# Reading a nanobody interface against Killer protein, edit by edit

The target is the bacterial Killer protein: MIKCFHHKGLELFFTTGNKTGIKPHHAITLKTQLDAMHAAESIDDLNTPASWQLLQLTGDLSGFWSVNVSGNWRLIFRYIENHIELIDYLDYRLPKLQENAEHFISYPY

The starting nanobody, numbered sequentially along its chain rather than by an antibody scheme: QVQLQESGGGLVQPGGSLRLSCAASGFTFSDNVMYWVRQAPEKGLEWVSTINYKGSSTWYKDSVKGRFTVSRDNAKNTLYLQMNSLKPEDAAQYYCATYLRYPRSKMYRGQGTQVTVSS

In silico complex, binder last:
């Protein structure tokens, strides 16, 4: 169940359907993933479909997970006590995220 | 520079009250979800409370629900934790924390303030 977002444009999309804060061609995938996150009773509920590439993060992002939206775009989120928090929506290839992008790539499920 | 500075800890008797403060700078405080976490000796970090960026939604660990109240003043860039009916198991170093994407994507926390509960 989703408690909160880091990404305000994504929160606006989830709560109202307003797409101005997201990439419009991601809208169907994002809605599907956010609906699944909101309904999830365990982290394993996000392990299907395999195309989402659910990953547990470590290091500076310990306690966070990621799923693949499209291309280099990911949702990252904190999973604690059956709640999902701090959902962020980012391109992991951006310069300030390259350190964390290697963490995403090198950590299997 | 991201800075979080906790204050207001101290020694209280069981059943007593304390109010913690967290002064924030170096980021847009009003855009960010804030956390209180704590660490007792020989234990890991334990989540205590969460407050959304507007202060309109709050969440608490079950063992503190009804006794602790998280709040924020976005005009003063300050987070608060009102702790009432303190118990010995509440004794810990208390930290405020937030997730920021920059300069590095991680949870940031201050140096903490000590709460001691003894009879």
């Amino acid at each position: 169940m989703i408690k909160c977002f880091h990404h305000k444009g994504l929160e606006l999309f989830f709560t109202t359907g307003n797409k101005t804060g997201i990439k419009p061609h991601h809208a169907i995938t994002l809605k599907t993933q956010l609906d699944a996150m909101h309904a999830a009773e365990s982290i394993d509920d996000l392990n299907t479909p395999a195309s989402w590439q659910l990953l547990q993060l470590t290091g500076d992002l310990s306690g966070f997970w990621s799923v693949n939206v499209s291309g280099n775009w990911r949702l990252i989120f904190r999973y604690i006590e059956n709640h999902i928090e701090l959902i962020d929506y980012l391109d992991y290839r951006l310069p300030k995220l390259q350190e964390n992008a290697e963490h995403f790539i090198s950590y299997p499920y | 520079q991201v800075q979080l500075q906790e204050s207001g800890g101290g020694l209280v008797q069981p059943g007593g009250s304390l109010r913690l403060s967290c002064a924030a700078s170096g980021f847009t405080f009003s855009d960010n979800v804030m956390y209180w976490v704590r660490q007792a000796p020989e234990k890991g970090l334990e989540w205590v409370s969460t407050i959304n960026y507007k202060g309109s939604s709050t969440w608490y660990k079950d063992s503190v629900k009804g006794r602790f109240t998280v709040s924020r003043d976005n005009a003063k860039n300050t987070l608060y934790l009102q702790m009432n009916s303190l118990k010995p198991e509440d004794a810990a170093q208390y930290y405020c924390a937030t997730y920021l994407r920059y300069p590095r994507s991680k949870m940031y926390r201050g140096q903490g303030t000590q709460v001691t509960v003894s009879s």

Every structure and change in binding here comes from computation, not experiment.

## Design 1

Q: What does Val33→Tyr, in the nanobody's CDR1 loop, do?

A: Computed binding goes down. Val33 rests against the target's Cys4 and Leu86, whereas the tyrosine variant cannot be placed reliably. A large ring may not fit where the compact valine does.

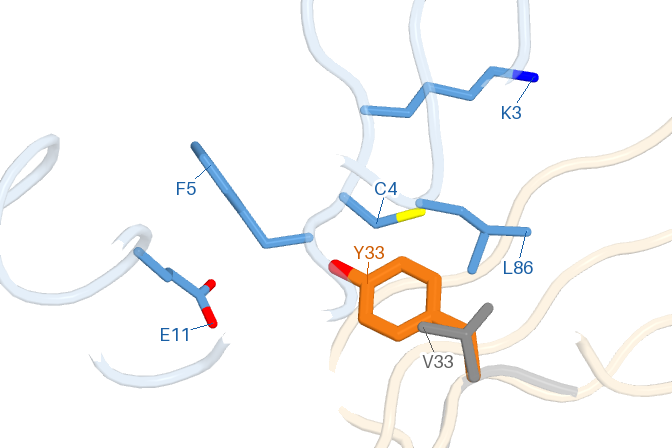
Val33→Tyr overlaid on the parent's pose near target Cys4 and Leu86, with the old side chain gray, the new one orange and target residues blue. Here and below, any dashes link polar atoms that lie close in one sampled model; the text follows the consensus of the predictions, so the two can differ.

## Design 2

Q: How does Ser105→Ile in CDR3 fare?

A: Computed binding goes up. Serine only grazes the target's Asp60, Leu61 and Ile76, while isoleucine settles against Leu61. A hydrophobic side chain probably covers this nonpolar patch better than a small hydroxyl can. Ile105 joins the parent sequence, the running best on which new edits are made.

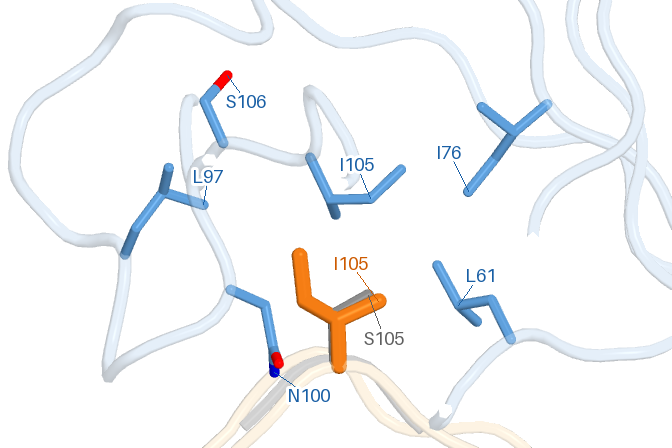
Ser105→Ile beside target Leu61, Ile76 and Leu97.

## Design 3

Q: What about Ile105→Leu at the same position?

A: Computed binding holds about steady. Leucine keeps the contact with target Leu61 and also reaches Ile76 and Phe104, but the binder's Lys61 loses its salt bridge to target Glu81. These changes may offset each other. The parent sequence keeps isoleucine.

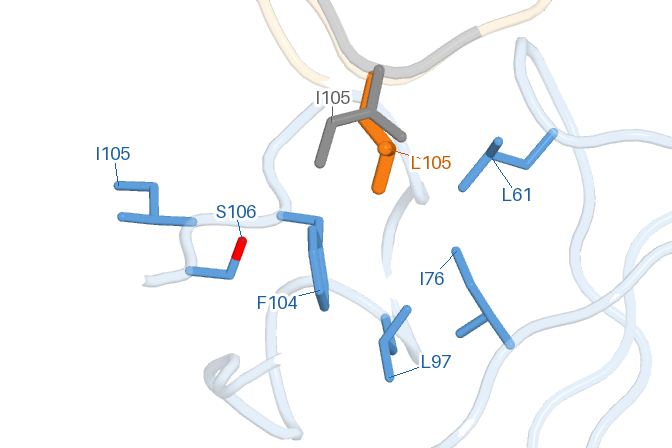
Ile105→Leu among target Leu61, Ile76 and Phe104.

## Design 4

Q: What follows from reversing a CDR3 charge with Arg104→Glu?

A: Computed binding goes down sharply. Arg104 forms a salt bridge with target Asp60, and with glutamate no dependable binding pose emerges. Repulsion between acidic side chains is a likely cause, and the arginine stays.

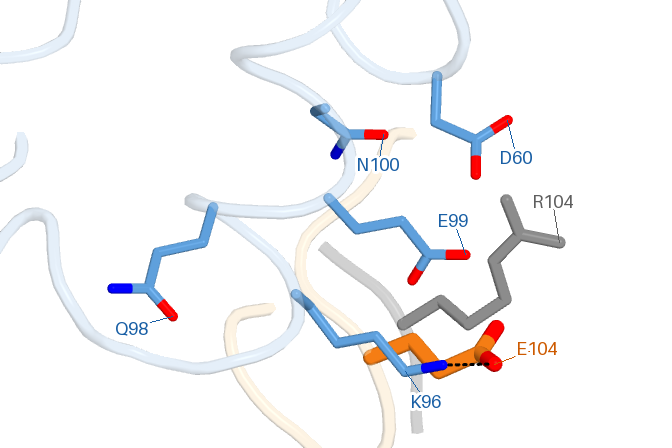
Arg104→Glu near target Asp60, Glu99 and Asn100.

## Design 5

Q: How does the target respond to Met107→Asp in CDR3?

A: Computed binding goes up. Like methionine, aspartate lies against target Phe64, and its backbone now hydrogen-bonds to the backbone of target Asp60. That bond does not use the side chain, so the edit may work by letting the loop sit differently.

Elsewhere, binder Thr50 gains contact with target Glu85, and binder Trp59 with target Cys4. The binder's Tyr35 lets go of Glu85, and its Tyr99 of target Leu86. Asp107 is carried forward.

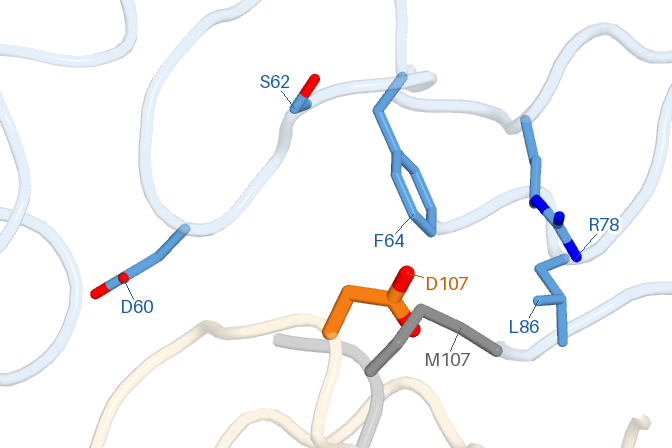
Met107→Asp with target Asp60, Phe64 and Arg78.

## Design 6

Q: What happens when Tyr99→His exchanges one CDR3 ring for another?

A: Computed binding goes down a long way. Tyr99 nestles among the target's His6, Leu61, Phe64, Ile76 and Asp88, and hydrogen-bonds to Asp88. The histidine variant has no trustworthy placement. Its shorter, more polar ring probably cannot both fill this site and reach the aspartate.

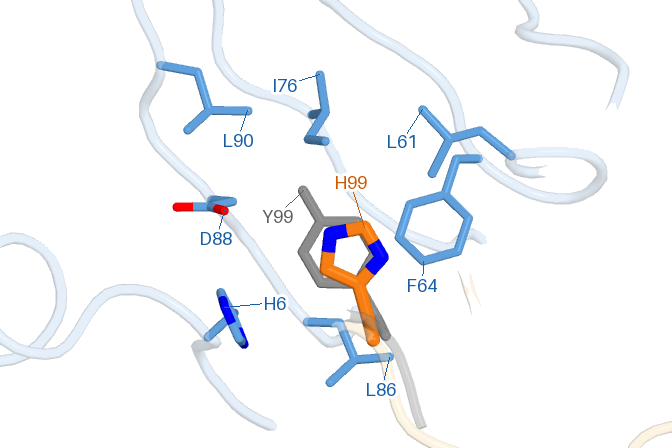
Tyr99→His surrounded by target His6, Leu61, Phe64, Ile76 and Asp88.

## Design 7

Q: And Arg101→Leu, further along CDR3?

A: This edit sends computed binding down. Arginine makes a salt bridge with target Asp88, hydrogen-bonds to the Tyr89 backbone and leans on Leu90. Leucine can form neither polar link and only skims the area. New contacts from binder Trp59 to target Glu85 and from binder Arg104 to target Asn100 apparently do not compensate.

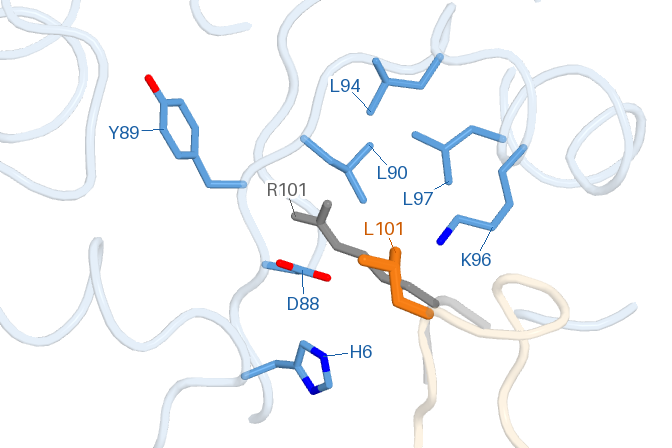
Arg101→Leu facing target Asp88, Tyr89 and Leu90.

## Design 8

Q: What does Thr50→Ile/Tyr53→Phe/Tyr102→Thr do across CDR2 and CDR3?

A: Computed binding goes down steeply. In the parent sequence, Thr50 hydrogen-bonds to target Glu85, while Tyr53 and Tyr102 lie against target Lys8 and Lys96, respectively. The variant's pose is uncertain. Losing the threonine hydroxyl could matter, but the effects of these edits cannot be separated.

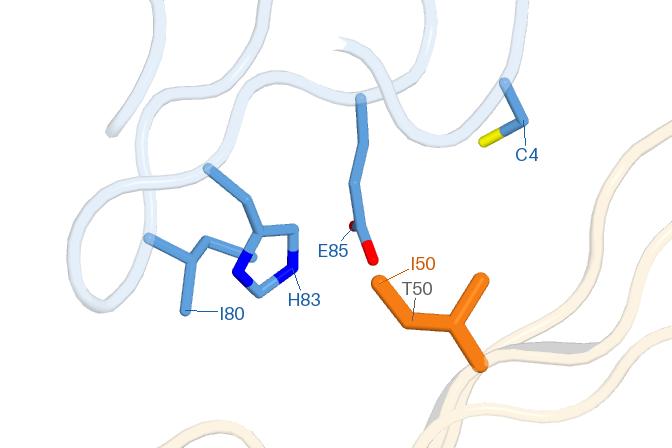
Thr50→Ile overlaid on the parent's pose near target His83 and Glu85.

## Design 9

Q: Where does Lys106→Tyr in CDR3 take the design?

A: Computed binding goes down by a wide margin. Both side chains sit against target Asp60, so the contacts alone do not explain it. Lysine's positive charge may be useful beside that acid even without a salt bridge.

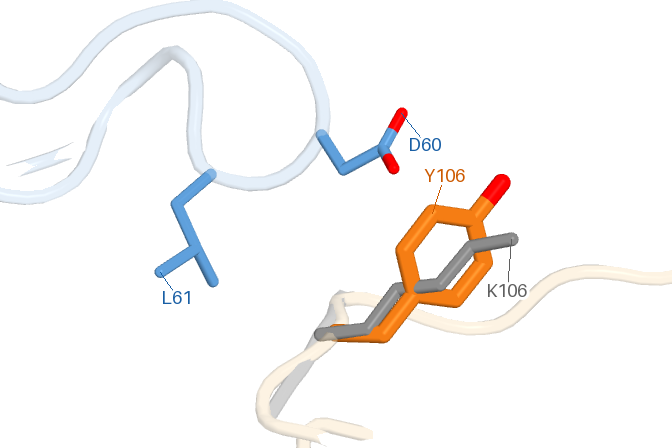
Lys106→Tyr next to target Asp60 and Leu61.

## Design 10

Q: What comes of Val33→Asn/Tyr99→Ser/Arg104→Thr, which puts small polar residues in CDR1 and CDR3?

A: Computed binding goes down heavily, and the complex cannot be modelled with confidence. The edits remove valine's hydrophobic surface from target Cys4 and Leu86, along with the tyrosine that reaches target Phe64 and Asp88. Arg104 makes only glancing contact in the current parent sequence. Design 6 makes the loss of Tyr99 a suspect, though no edit is isolated here.

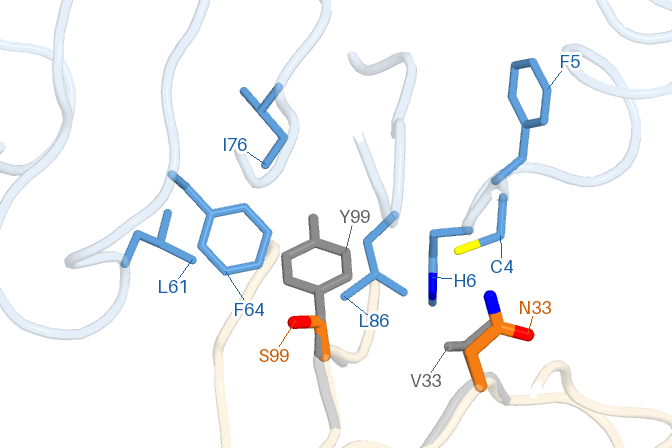
Tyr99→Ser and Val33→Asn overlaid on the parent's pose, with target Cys4, His6, Phe64 and Leu86.

## Design 11

Q: How does Lys106→Phe, a ring with no hydroxyl, behave in CDR3?

A: Computed binding goes far down. Phenylalanine touches target Asp60 as lysine does, but the nanobody shifts its position on the target. Since both aromatics fare badly, lost charge or added bulk is a likelier cause than tyrosine's hydroxyl.

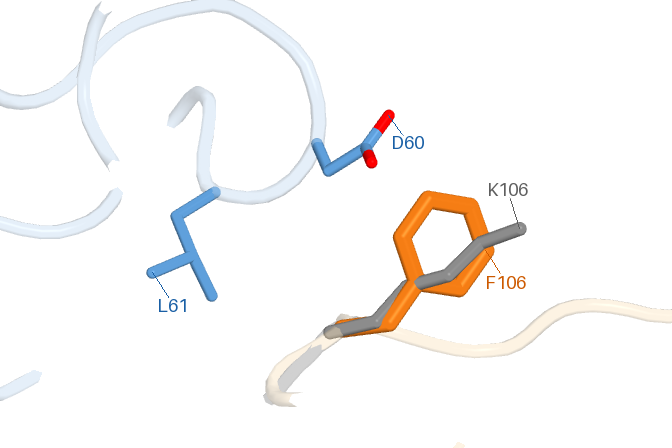
Lys106→Phe alongside target Asp60 and Leu61.

## Design 12

Q: What is the effect of Trp59→Tyr/Arg104→Ser/Ile105→Leu in CDR2 and CDR3?

A: Together they bring computed binding down. Tyr59 stays against target Lys3 and hydrogen-bonds to its backbone, but lacks tryptophan's contact with Cys4. Ser104, like the arginine, hardly engages the target. Leu105 keeps target Leu61 while trading Leu97 and Asn100 for Leu90, and binder Thr50 gains a hydrogen bond to target Arg78.

Leucine alone is about neutral in Design 3, which hints at the other edits, although the parent sequence has since changed.

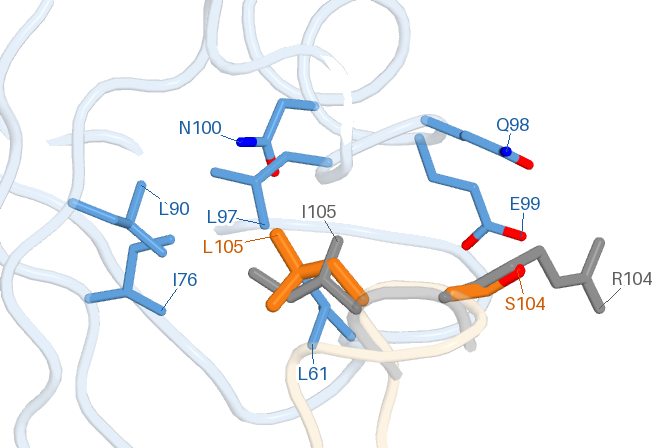
Ile105→Leu and Arg104→Ser near target Leu61, Leu90, Leu97 and Glu99.

## Design 13

Q: What does Pro103→Trp do in CDR3?

A: Computed binding goes down. Either residue merely brushes target Lys96. Elsewhere, binder Trp59 gains a hydrogen bond and packing with target Glu85, while binder Tyr99 loses touch with target Ile76. Proline's rigid backbone may help shape the loop.

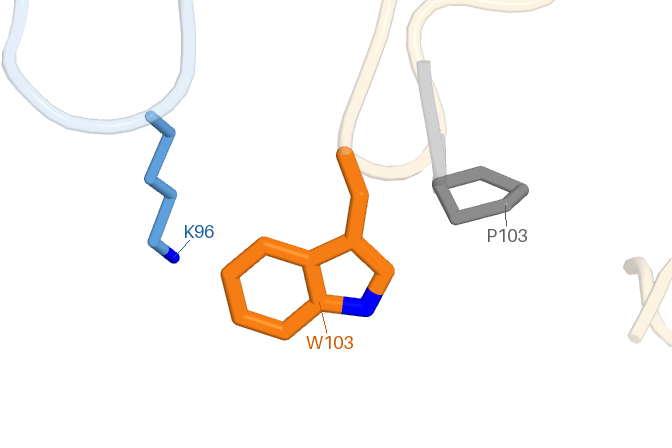
Pro103→Trp with target Lys96.

## Design 14

Q: How does Asn32→Ile/Tyr35→Val/Pro103→Asp, spanning CDR1 and CDR3, turn out?

A: Computed binding goes down sharply, with no reliable pose to inspect. In the parent sequence, Asn32 and Pro103 scarcely meet the target, while Tyr35 lies against its Arg78 and Leu86. Valine may be too short to do the same, but the other edits could share the blame.

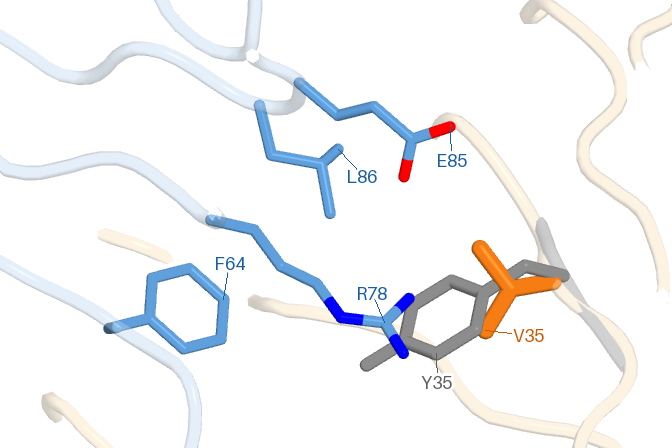
Tyr35→Val overlaid on the parent's pose near target Arg78 and Leu86.

## Design 15

Q: What about a flexible side chain in CDR3, with Pro103→Met?

A: Computed binding goes down. Methionine, like proline, makes only marginal contact with target Lys96, and binder Arg104 even gains a salt bridge to target Glu99. The contacts offer no explanation, but the similar result with tryptophan suggests a structural role for proline.

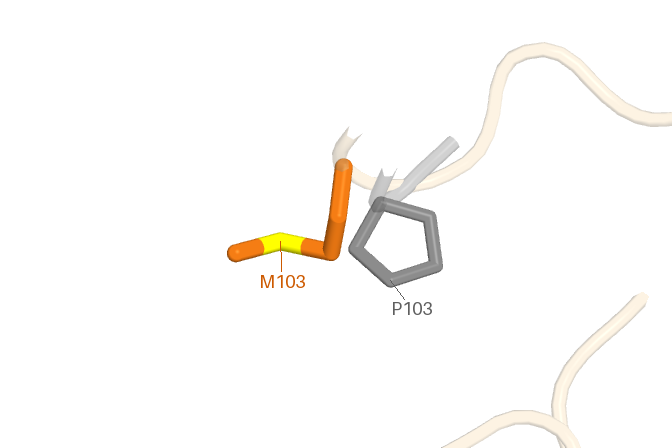
Pro103→Met, with no target residue near enough to draw.

## Design 16

Q: What happens with Asp31→Ala/Asn32→Gln/Tyr35→Arg, all in CDR1?

A: Computed binding goes up substantially, and all three edits enter the parent sequence. Ala31 gives up aspartate's faint contact with target Lys8, and Gln32 grazes target His6 as asparagine does. Arg35 keeps tyrosine's packing against target Arg78 and Leu86, despite bringing a like charge close to Arg78.

Elsewhere, binder Tyr53 leaves target Lys8, while binder Trp59 settles against target His83 and hydrogen-bonds to both His83 and Glu85. The gain may come from this rearrangement, but no single edit can be credited.

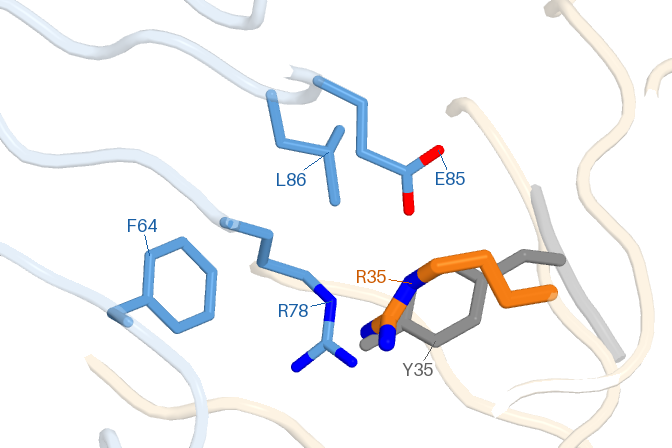
Tyr35→Arg beside target Phe64, Arg78, Glu85 and Leu86.

## What this target wants from a binder

Design 16 is the best overall, with computed binding far above that of the starting nanobody. It carries Asp31→Ala/Asn32→Gln/Tyr35→Arg/Ser105→Ile/Met107→Asp, and its interface is modelled with confidence.

Its sequence: QVQLQESGGGLVQPGGSLRLSCAASGFTFSAQVMRWVRQAPEKGLEWVSTINYKGSSTWYKDSVKGRFTVSRDNAKNTLYLQMNSLKPEDAAQYYCATYLRYPRIKDYRGQGTQVTVSS

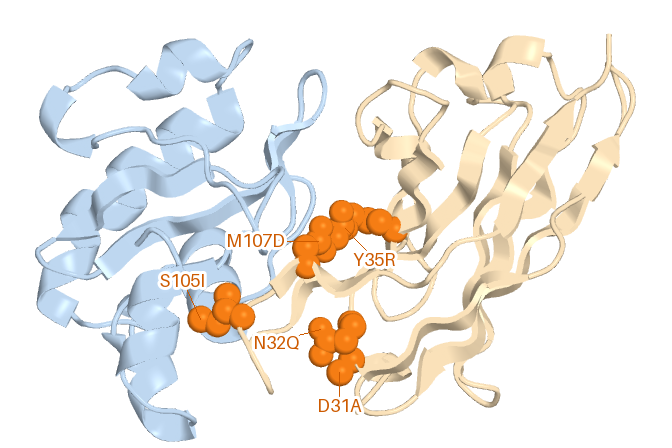
The final complex, with the target pale blue, the binder pale orange and side chains that differ from the start as orange spheres.

The predictions favor a CDR3 built around Tyr99, whose ring meets target Leu61, Phe64 and Ile76, and a positively charged Arg101. Both make polar bonds to target Asp88. They also favor isoleucine or leucine at 105 against target Leu61, lysine at 106 beside target Asp60, and proline at 103. Aspartate is preferred to methionine at 107, and in the final model it forms a salt bridge with target Arg78.

Outside CDR3, the favored design has a compact, hydrophobic Val33 against target Cys4 and Leu86, with Thr50 and Trp59 hydrogen-bonding to target Glu85. Ala31, Gln32 and Arg35 are supported only as a set. In the framework, Trp47 covers target Ile80, Glu81 and His83, and Lys61 pairs with Glu81, though no design varies either binder residue.

The predictions argue against aromatic rings at binder positions 33 and 106, an acid at 104, and trading away Tyr99, Arg101 or Pro103. Extra contacts alone are a poor guide, since several designs gain them while computed binding goes down.